# Substitutions in a nanobody modelled against a SelB C-terminal domain

A loop proline, flanked by phenylalanine and glutamine, marks the site considered here on a bacterial SelB C-terminal domain-containing protein. All structures and effects come from computed assessment of the interface, not from experiment.

Target: FKKGIDFEKLQEKNNNQMYEFLKKQGIKPEAPYNLYDFLELDRKSGDNILKKLTQKGLVVRLSHNLFIEKQALEKLMQECLNLLKNQSLDVQSMKEYFNLSRKYAIAYLEYLDKFPQVSKEAEKRFLTSI

Starting nanobody: QVQLQESGGGLVQAGGSLRLSCAASEHISSIDAVGWFRQAPGKEREFVAAIIRDFGFTYYADSVKGRFTISRDNAKRTQYLQMSSLKPEDTAVYYCAAIVNVLGRRNPNKAGYWGQGTQVTVSS

Predicted complex (target, then binder):
């Protein structure tokens, strides 16, 4: 780390590096363990950075090990709502439309369930008026 | 028990503006989203707008996009629907809603509170 006393600037650099890495990954963010390993951060430092990014509203935690950049999530949710205008969504269709593994597909469908205009029936999601 | 109360409805000429308010009677710690629905006579209730608690994501029905804006004031426990460029087809009873997560973390059952509705009438 740098000579001196400016731990705040070092932390801002580390925060920015993690944020930019998550932003680049879009809707397929690496799990925290892999992020820290790639960025050469120890676990405690990495955990603190993710916590701060989440508190600032730059990153959304979807599950214990799934953190996504805010704008990527917003864009994906809009695309899902658009798809729902003409079809249902389930794990298989999420995987196929967005080239996702099952873990991502499940997490995004569960987030979609927060929307007032989204209904769930037998693991499928529909656009409805509640 | 939480109660939602709409206000701000009324009669307005086409092209005009109204601001609807929806106040909660007490704090709701488990809100996932707040939103507005409307129902015109003889029609099904339809989605208008929503704001997701996480980071203030907003979503609009195509028929109101660009004309309506949803917002939230957490300090006042109030959400707002600013309606501009109103059209006669916007005439309806407007209902506010709060969607909560009441059962768990992974597959929450959706549950909601609804207001009693406020009439909006747009004359041509």
């Amino acid at each position: 780390f740098k000579k001196g006393i400016d731990f705040e600037k070092l932390q801002e650099k580390n925060n920015n590096q993690m944020y930019e890495f998550l932003k680049k990954q879009g809707i397929k963010p690496e799990a925290p363990y892999n992020l820290y390993d790639f960025l050469e951060l120890d676990r405690k430092s990495g955990d603190n950075i993710l916590k701060k990014l989440t508190q600032k509203g730059l990153v959304v935690r979807l599950s214990h090990n799934l953190f996504i950049e805010k704008q990527a999530l917003e864009k994906l949710m809009q695309e899902c709502l658009n798809l729902l205008k003409n079809q249902s969504l389930d794990v298989q269709s999420m995987k196929e439309y967005f080239n996702l593994s099952r873990k991502y597909a499940i997490a995004y469908l569960e987030y979609l369930d927060k929307f007032p205009q989204v209904s769930k029936e037998a693991e499928k999601r529909f656009l409805t008026s509640i | 028990q939480v109660q939602l109360q709409e206000s701000g409805g009324g009669l307005v000429q086409a092209g005009g503006s109204l601001r609807l308010s929806c106040a909660a009677s007490e704090h709701i710690s488990s809100i996932d989203a707040v939103g507005w629905f409307r129902q015109a006579p003889g029609k099904e209730r339809e989605f208008v707008a929503a704001i997701i608690r996480d980071f203030g994501f907003t979503y609009y029905a195509d028929s109101v996009k660009g004309r309506f804006t949803i917002s939230r004031d957490n300090a006042k426990r109030t959400q707002y629907l600013q309606m501009s460029s109103l059209k006669p087809e916007d005439t309806a009873v407007y209902y506010c809603a709060a969607i909560v997560n009441v059962l768990g973390r992974r597959n929450p059952n959706k549950a909601g509170y609804w207001g009693q509705g406020t009439q909006v009438t747009v004359s041509s």

Numbering is sequential along each chain. The binder initially surrounds that proline, target P116, with A33, F37, A50 and I99. Its CDR2 aromatics F55, F57 and Y59 lie along the target's helical stretch from K70 to L81, while its D32 and D62 form salt bridges with target K114 and K85. Each mutant is compared with its parent, the best design so far.

## I99V

I99V is predicted to be advantageous and is carried forward. This CDR3 position rests against target P116 before and after the substitution. New contacts arise elsewhere: binder F37, R45 and K110 pack against target Q117, I130 and D113, respectively. The smaller side chain may let the surrounding surface settle closer.

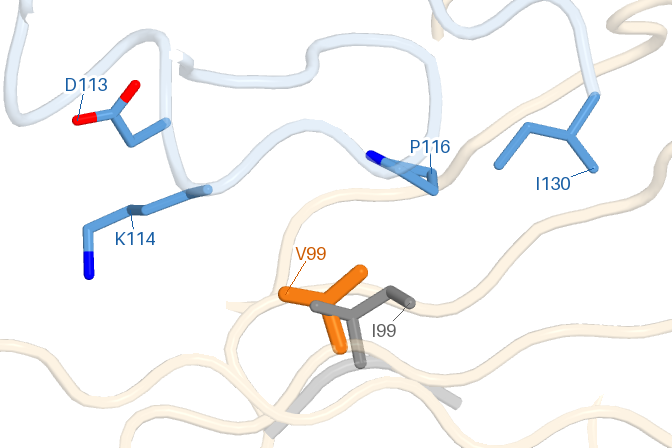
I99V, with the old side chain gray, the new one orange, and target D113, K114, P116 and I130 blue. Each close-up shows one of several predicted models, with close polar atoms joined by dashes; a bond that most other predictions lack is treated as absent in the text.

## N107R

N107R scores level with the parent and is not retained. Neither side chain at this CDR3 position engages the target consistently. Binder K110 loses its packing and hydrogen bond to target D113, at no evident cost.

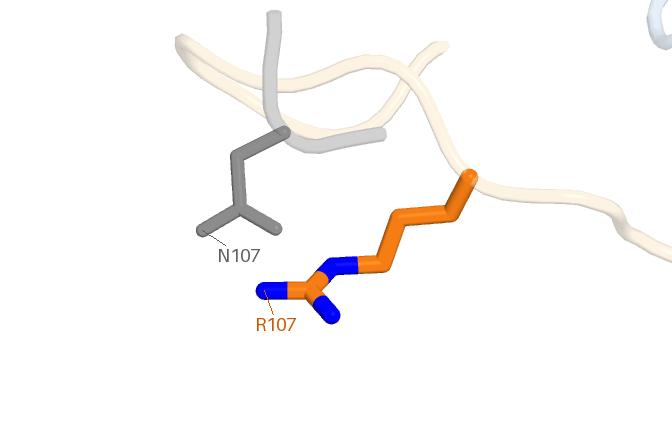
N107R, with the parent overlaid on the new pose and no target residue near enough to draw.

## V102S

The V102S mutant scores above the parent and replaces it. Neither residue makes a lasting target contact from this part of CDR3, and binder F37 and K110 cease packing against target Q117 and D113. Serine may suit an exposed loop, but the contacts do not explain the gain.

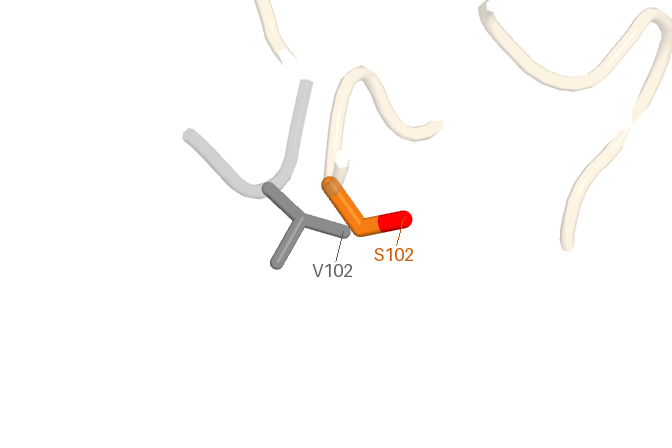
V102S, with no target residue within drawing distance.

## P108L

P108L is predicted to be damaging and is discarded. The CDR3 proline only grazes target K120, whereas leucine lies against D113, S119 and K120. Added contact is therefore no guarantee of improvement; the proline ring may matter more for shaping the loop.

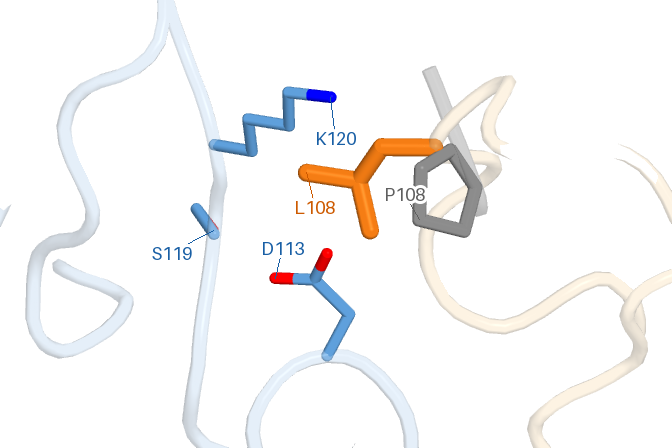
P108L beside target D113, S119 and K120.

## F55W and F57L

Together, F55W and F57L score far below the parent. In the parent's CDR2, F55 contacts target G57, V60 and K70, and F57 covers K70, L73 and E74. The mutant cannot be placed reliably on the target. Tryptophan may crowd its site, or leucine may cover the helix poorly, but the two effects cannot be separated.

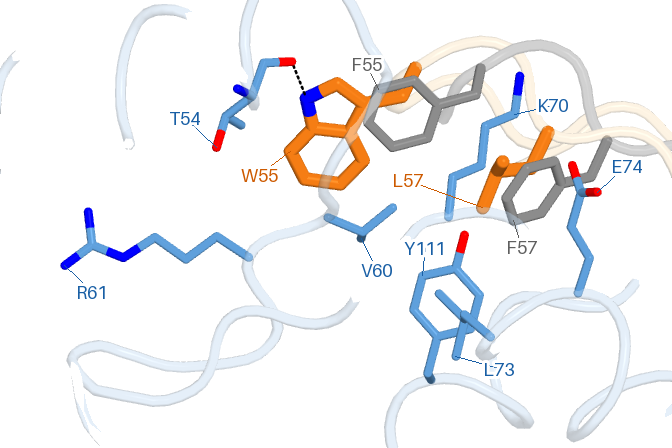
F55W and F57L near target V60, K70, L73, E74 and Y111.

## F55N

F55N scores below the parent, which is kept. Asparagine exchanges the ring's packing against target G57, V60 and K70 for a hydrogen bond to target Y111. Binder L103 gains contact with target E110, but binder F57 leaves target L73 and binder Y59 loses a hydrogen bond to the E74 backbone. The new polar contact apparently does not compensate for a looser CDR2.

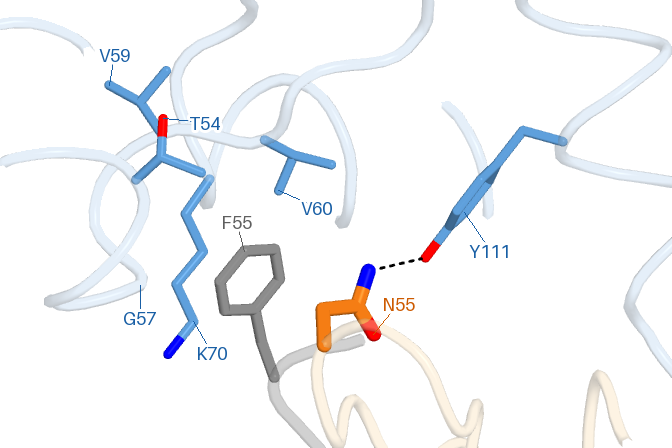
F55N among target G57, V60, K70 and Y111.

## F55T

F55T is predicted to be advantageous and enters the parent. Threonine keeps the packing against target V60, hydrogen-bonds to Y111 and makes a backbone hydrogen bond with K70. Asparagine also reached Y111, so that bond alone seems insufficient. With both a methyl and a hydroxyl group, threonine plausibly satisfies the nonpolar and polar sides of this patch at once.

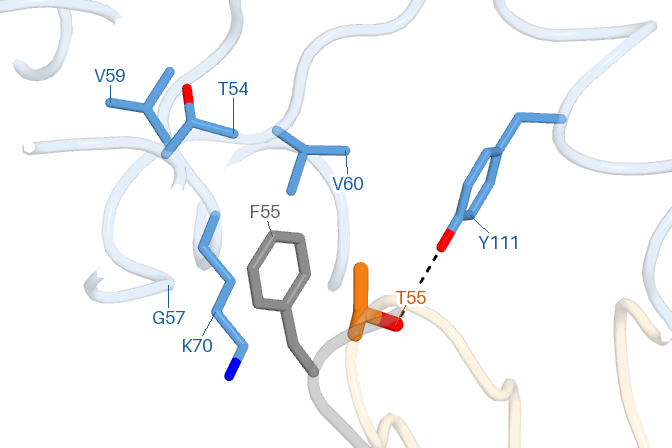
F55T among target G57, V60, K70 and Y111.

## A33M

A33M is predicted to be severely damaging, and alanine stays. In the parent, this CDR1 residue lightly brushes target K114 and P116; with methionine, no dependable arrangement of the complex emerges. Light contact need not mean spare room, and the longer chain may obstruct the target loop.

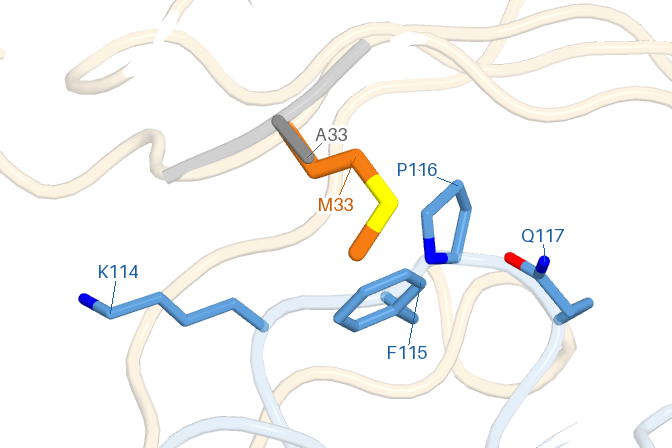
A33M overlaid on the parent's pose, with target K114, F115, P116 and Q117.

## T55R and P108L

The mutant combining T55R and P108L scores far below the parent. It replaces both the threonine that engages target V60, K70 and Y111 and the proline near target K120, and its position on the target is uncertain. P108L was already damaging in an earlier parent. A long cation beside target K70 may add to the harm, although T55R is not tested alone.

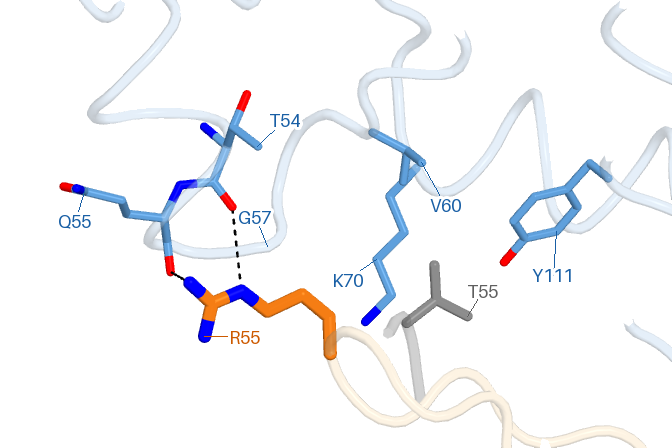
T55R near target V60, K70 and Y111.

## K110G

K110G is predicted to be tolerated but is not adopted. Although this CDR3 lysine hydrogen-bonded to the target backbone in the starting design, it has no persistent contact in the current parent. Glycine merely skims target P116 and V118, so the lysine side chain appears dispensable here.

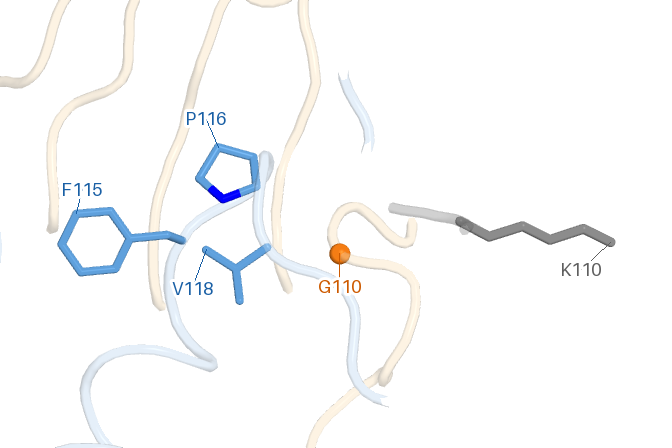
K110G, with the parent overlaid on the new pose, beside target F115, P116 and V118.

## F57K and Y59F

Pairing F57K with Y59F is predicted to be strongly damaging. The parent's F57 lies over target K70, L73 and E74, and its Y59 over M77, Q78, L81 and F115; the mutant yields no trustworthy model of these contacts. Lysine replaces a flat ring with a positive charge near target K70, and phenylalanine lacks the tyrosine hydroxyl. Either change, or both, could be responsible.

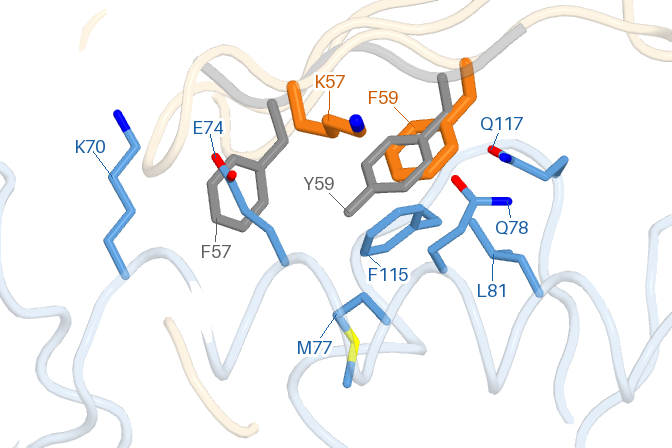
F57K and Y59F with target K70, E74, M77, Q78, L81 and F115.

## A33L

A33L scores far below the parent. Alanine's marginal contact with target K114 and P116 gives way to an ill-defined complex. Branched leucine fares like flexible methionine, which suggests that volume is the difficulty.

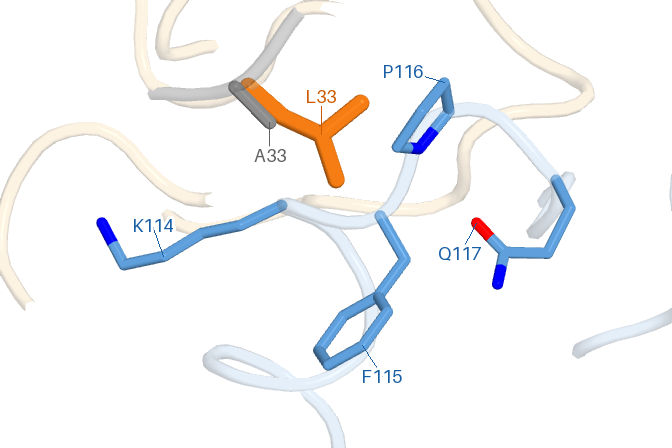
A33L overlaid on the parent's pose, with target K114, F115, P116 and Q117.

## D32E

D32E is predicted to be tolerated, leaving the parent unchanged. Both acids pack against target K114 from CDR1 and form a salt bridge with it, the flexible lysine presumably accommodating the extra methylene. A new contact between binder F57 and target Y111 brings no clear benefit.

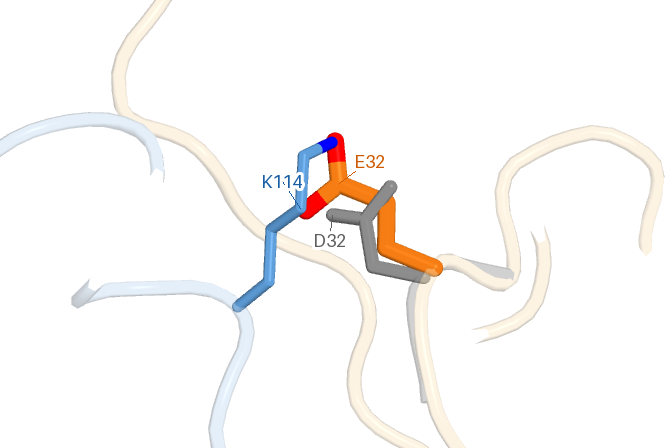
D32E opposite target K114.

## A33W

A33W is predicted to be highly damaging. Where alanine sat at the edge of target K114 and P116, tryptophan leaves the binder without a convincing placement. Methionine, leucine and tryptophan differ in shape but share this outcome, supporting the inference that space here is tight.

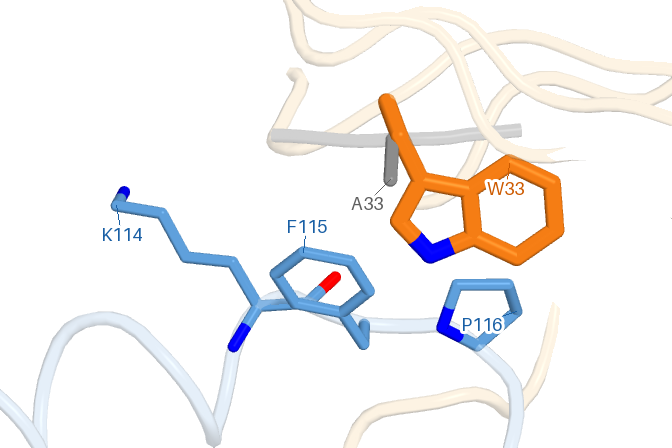
A33W beside target K114, F115 and P116.

## K110G and A111P

K110G with A111P scores above the parent, and both substitutions are carried forward. Neither original CDR3 residue holds a stable target contact, whereas G110 makes a backbone hydrogen bond with target S119 and P111 rests against target P116. K110G alone was neutral in the same parent, so the gain appears to require A111P, by itself or in cooperation with glycine. Glycine may allow a turn that proline then holds against the target loop.

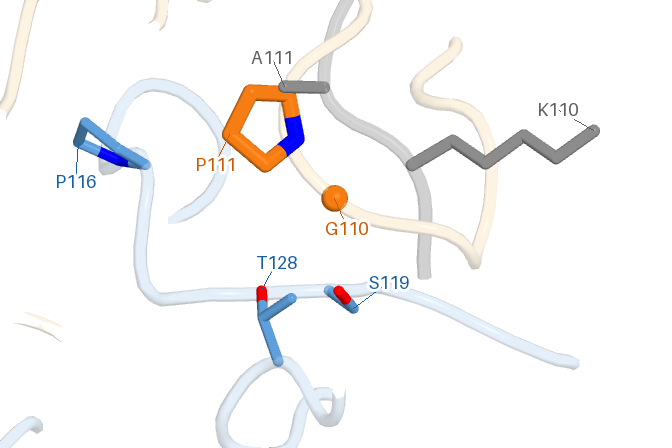
K110G and A111P with target P116, S119 and T128.

## R106N

R106N scores on a par with the new parent and is not kept. This CDR3 position switches its packing from target D113 to E121. Binder I52 gains packing against target Y111 and K114, as does T55 against Y111, while binder D54 loses its Y111 contacts and T55 its backbone bond to target K70. These changes seem to offset one another.

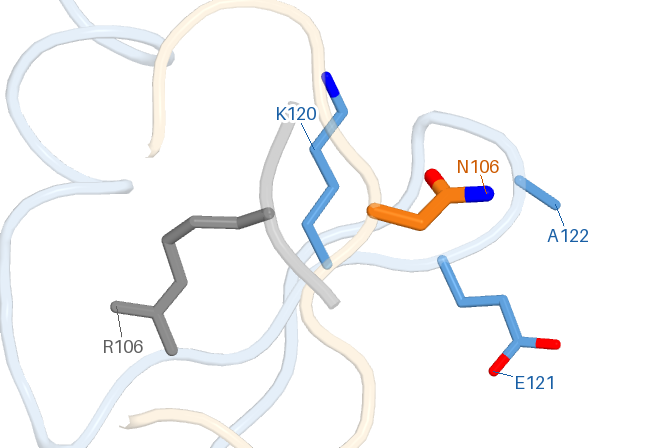
R106N, with the parent overlaid on the new pose, near target K120, E121 and A122.

## D32E in the G110/P111 parent

D32E is again predicted to be tolerated, and aspartate remains. Packing and the salt bridge with target K114 persist, suggesting that the precise length of the acid matters little in either background.

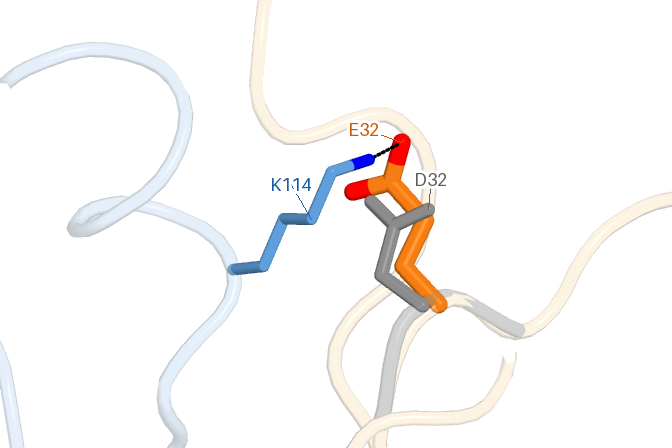
D32E beside target K114.

## N109D

N109D scores about the same as the parent and is not taken up. The CDR3 asparagine has only glancing contact with target S119 and T128; aspartate extends this to I130. Binder R45 gains a hydrogen bond between its backbone and that of target I130, without evident advantage.

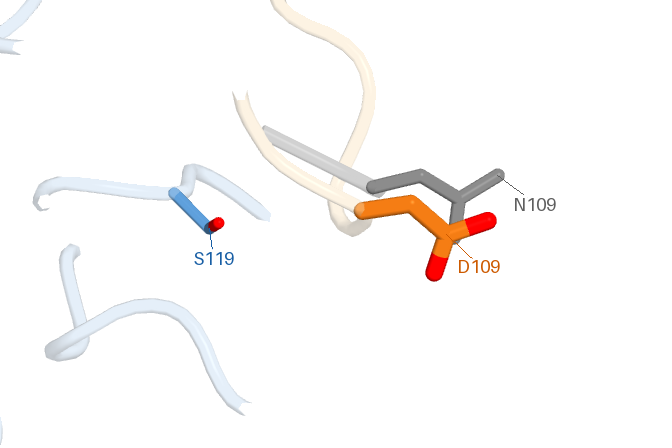
N109D near target S119.

## The resulting design and what the target favors

The best design carries F55T, I99V, V102S, K110G and A111P. It scores far above the starting nanobody, and its interface is predicted with confidence.

Final nanobody: QVQLQESGGGLVQAGGSLRLSCAASEHISSIDAVGWFRQAPGKEREFVAAIIRDTGFTYYADSVKGRFTISRDNAKRTQYLQMSSLKPEDTAVYYCAAVVNSLGRRNPNGPGYWGQGTQVTVSS

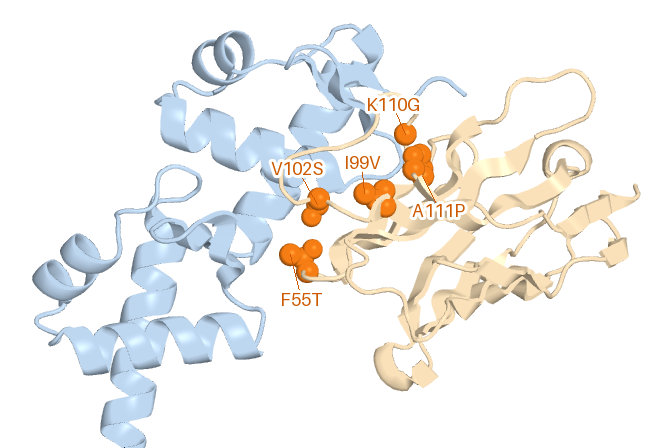
The final complex, with the target pale blue, the binder pale orange and the substituted side chains as orange spheres.

The predictions favor a close, nonpolar enclosure of target P116, formed by binder A33, F37, A50, V99 and P111. Valine is preferred to isoleucine at 99, and proline at 111 is favored together with glycine at 110, whose backbone reaches target S119. Around this centre, binder I52 and F47 contact target F115 and Q117, while framework F37, R45 and W114 meet target I130, although none of these supporting positions is varied.

In CDR2, the preferred residue at 55 is threonine, which both packs against target V60 and hydrogen-bonds to Y111. Aromatic F57 and Y59 cover the helical surface and are best retained, though the evidence comes only from double substitutions. Acids at binder 32 and 62 pair with target K114 and K85, and either acid serves at 32. Away from direct contact, serine is favored over valine at 102, while 106, 107 and 109 accept the polar replacements tried.

The predictions argue against bulk at binder 33, asparagine at 55 and leucine at 108, and against the pairs F55W/F57L, T55R/P108L and F57K/Y59F. Overall, they favor compact side chains beside the target's proline loop, with the existing aromatic contacts at 57 and 59 preserved.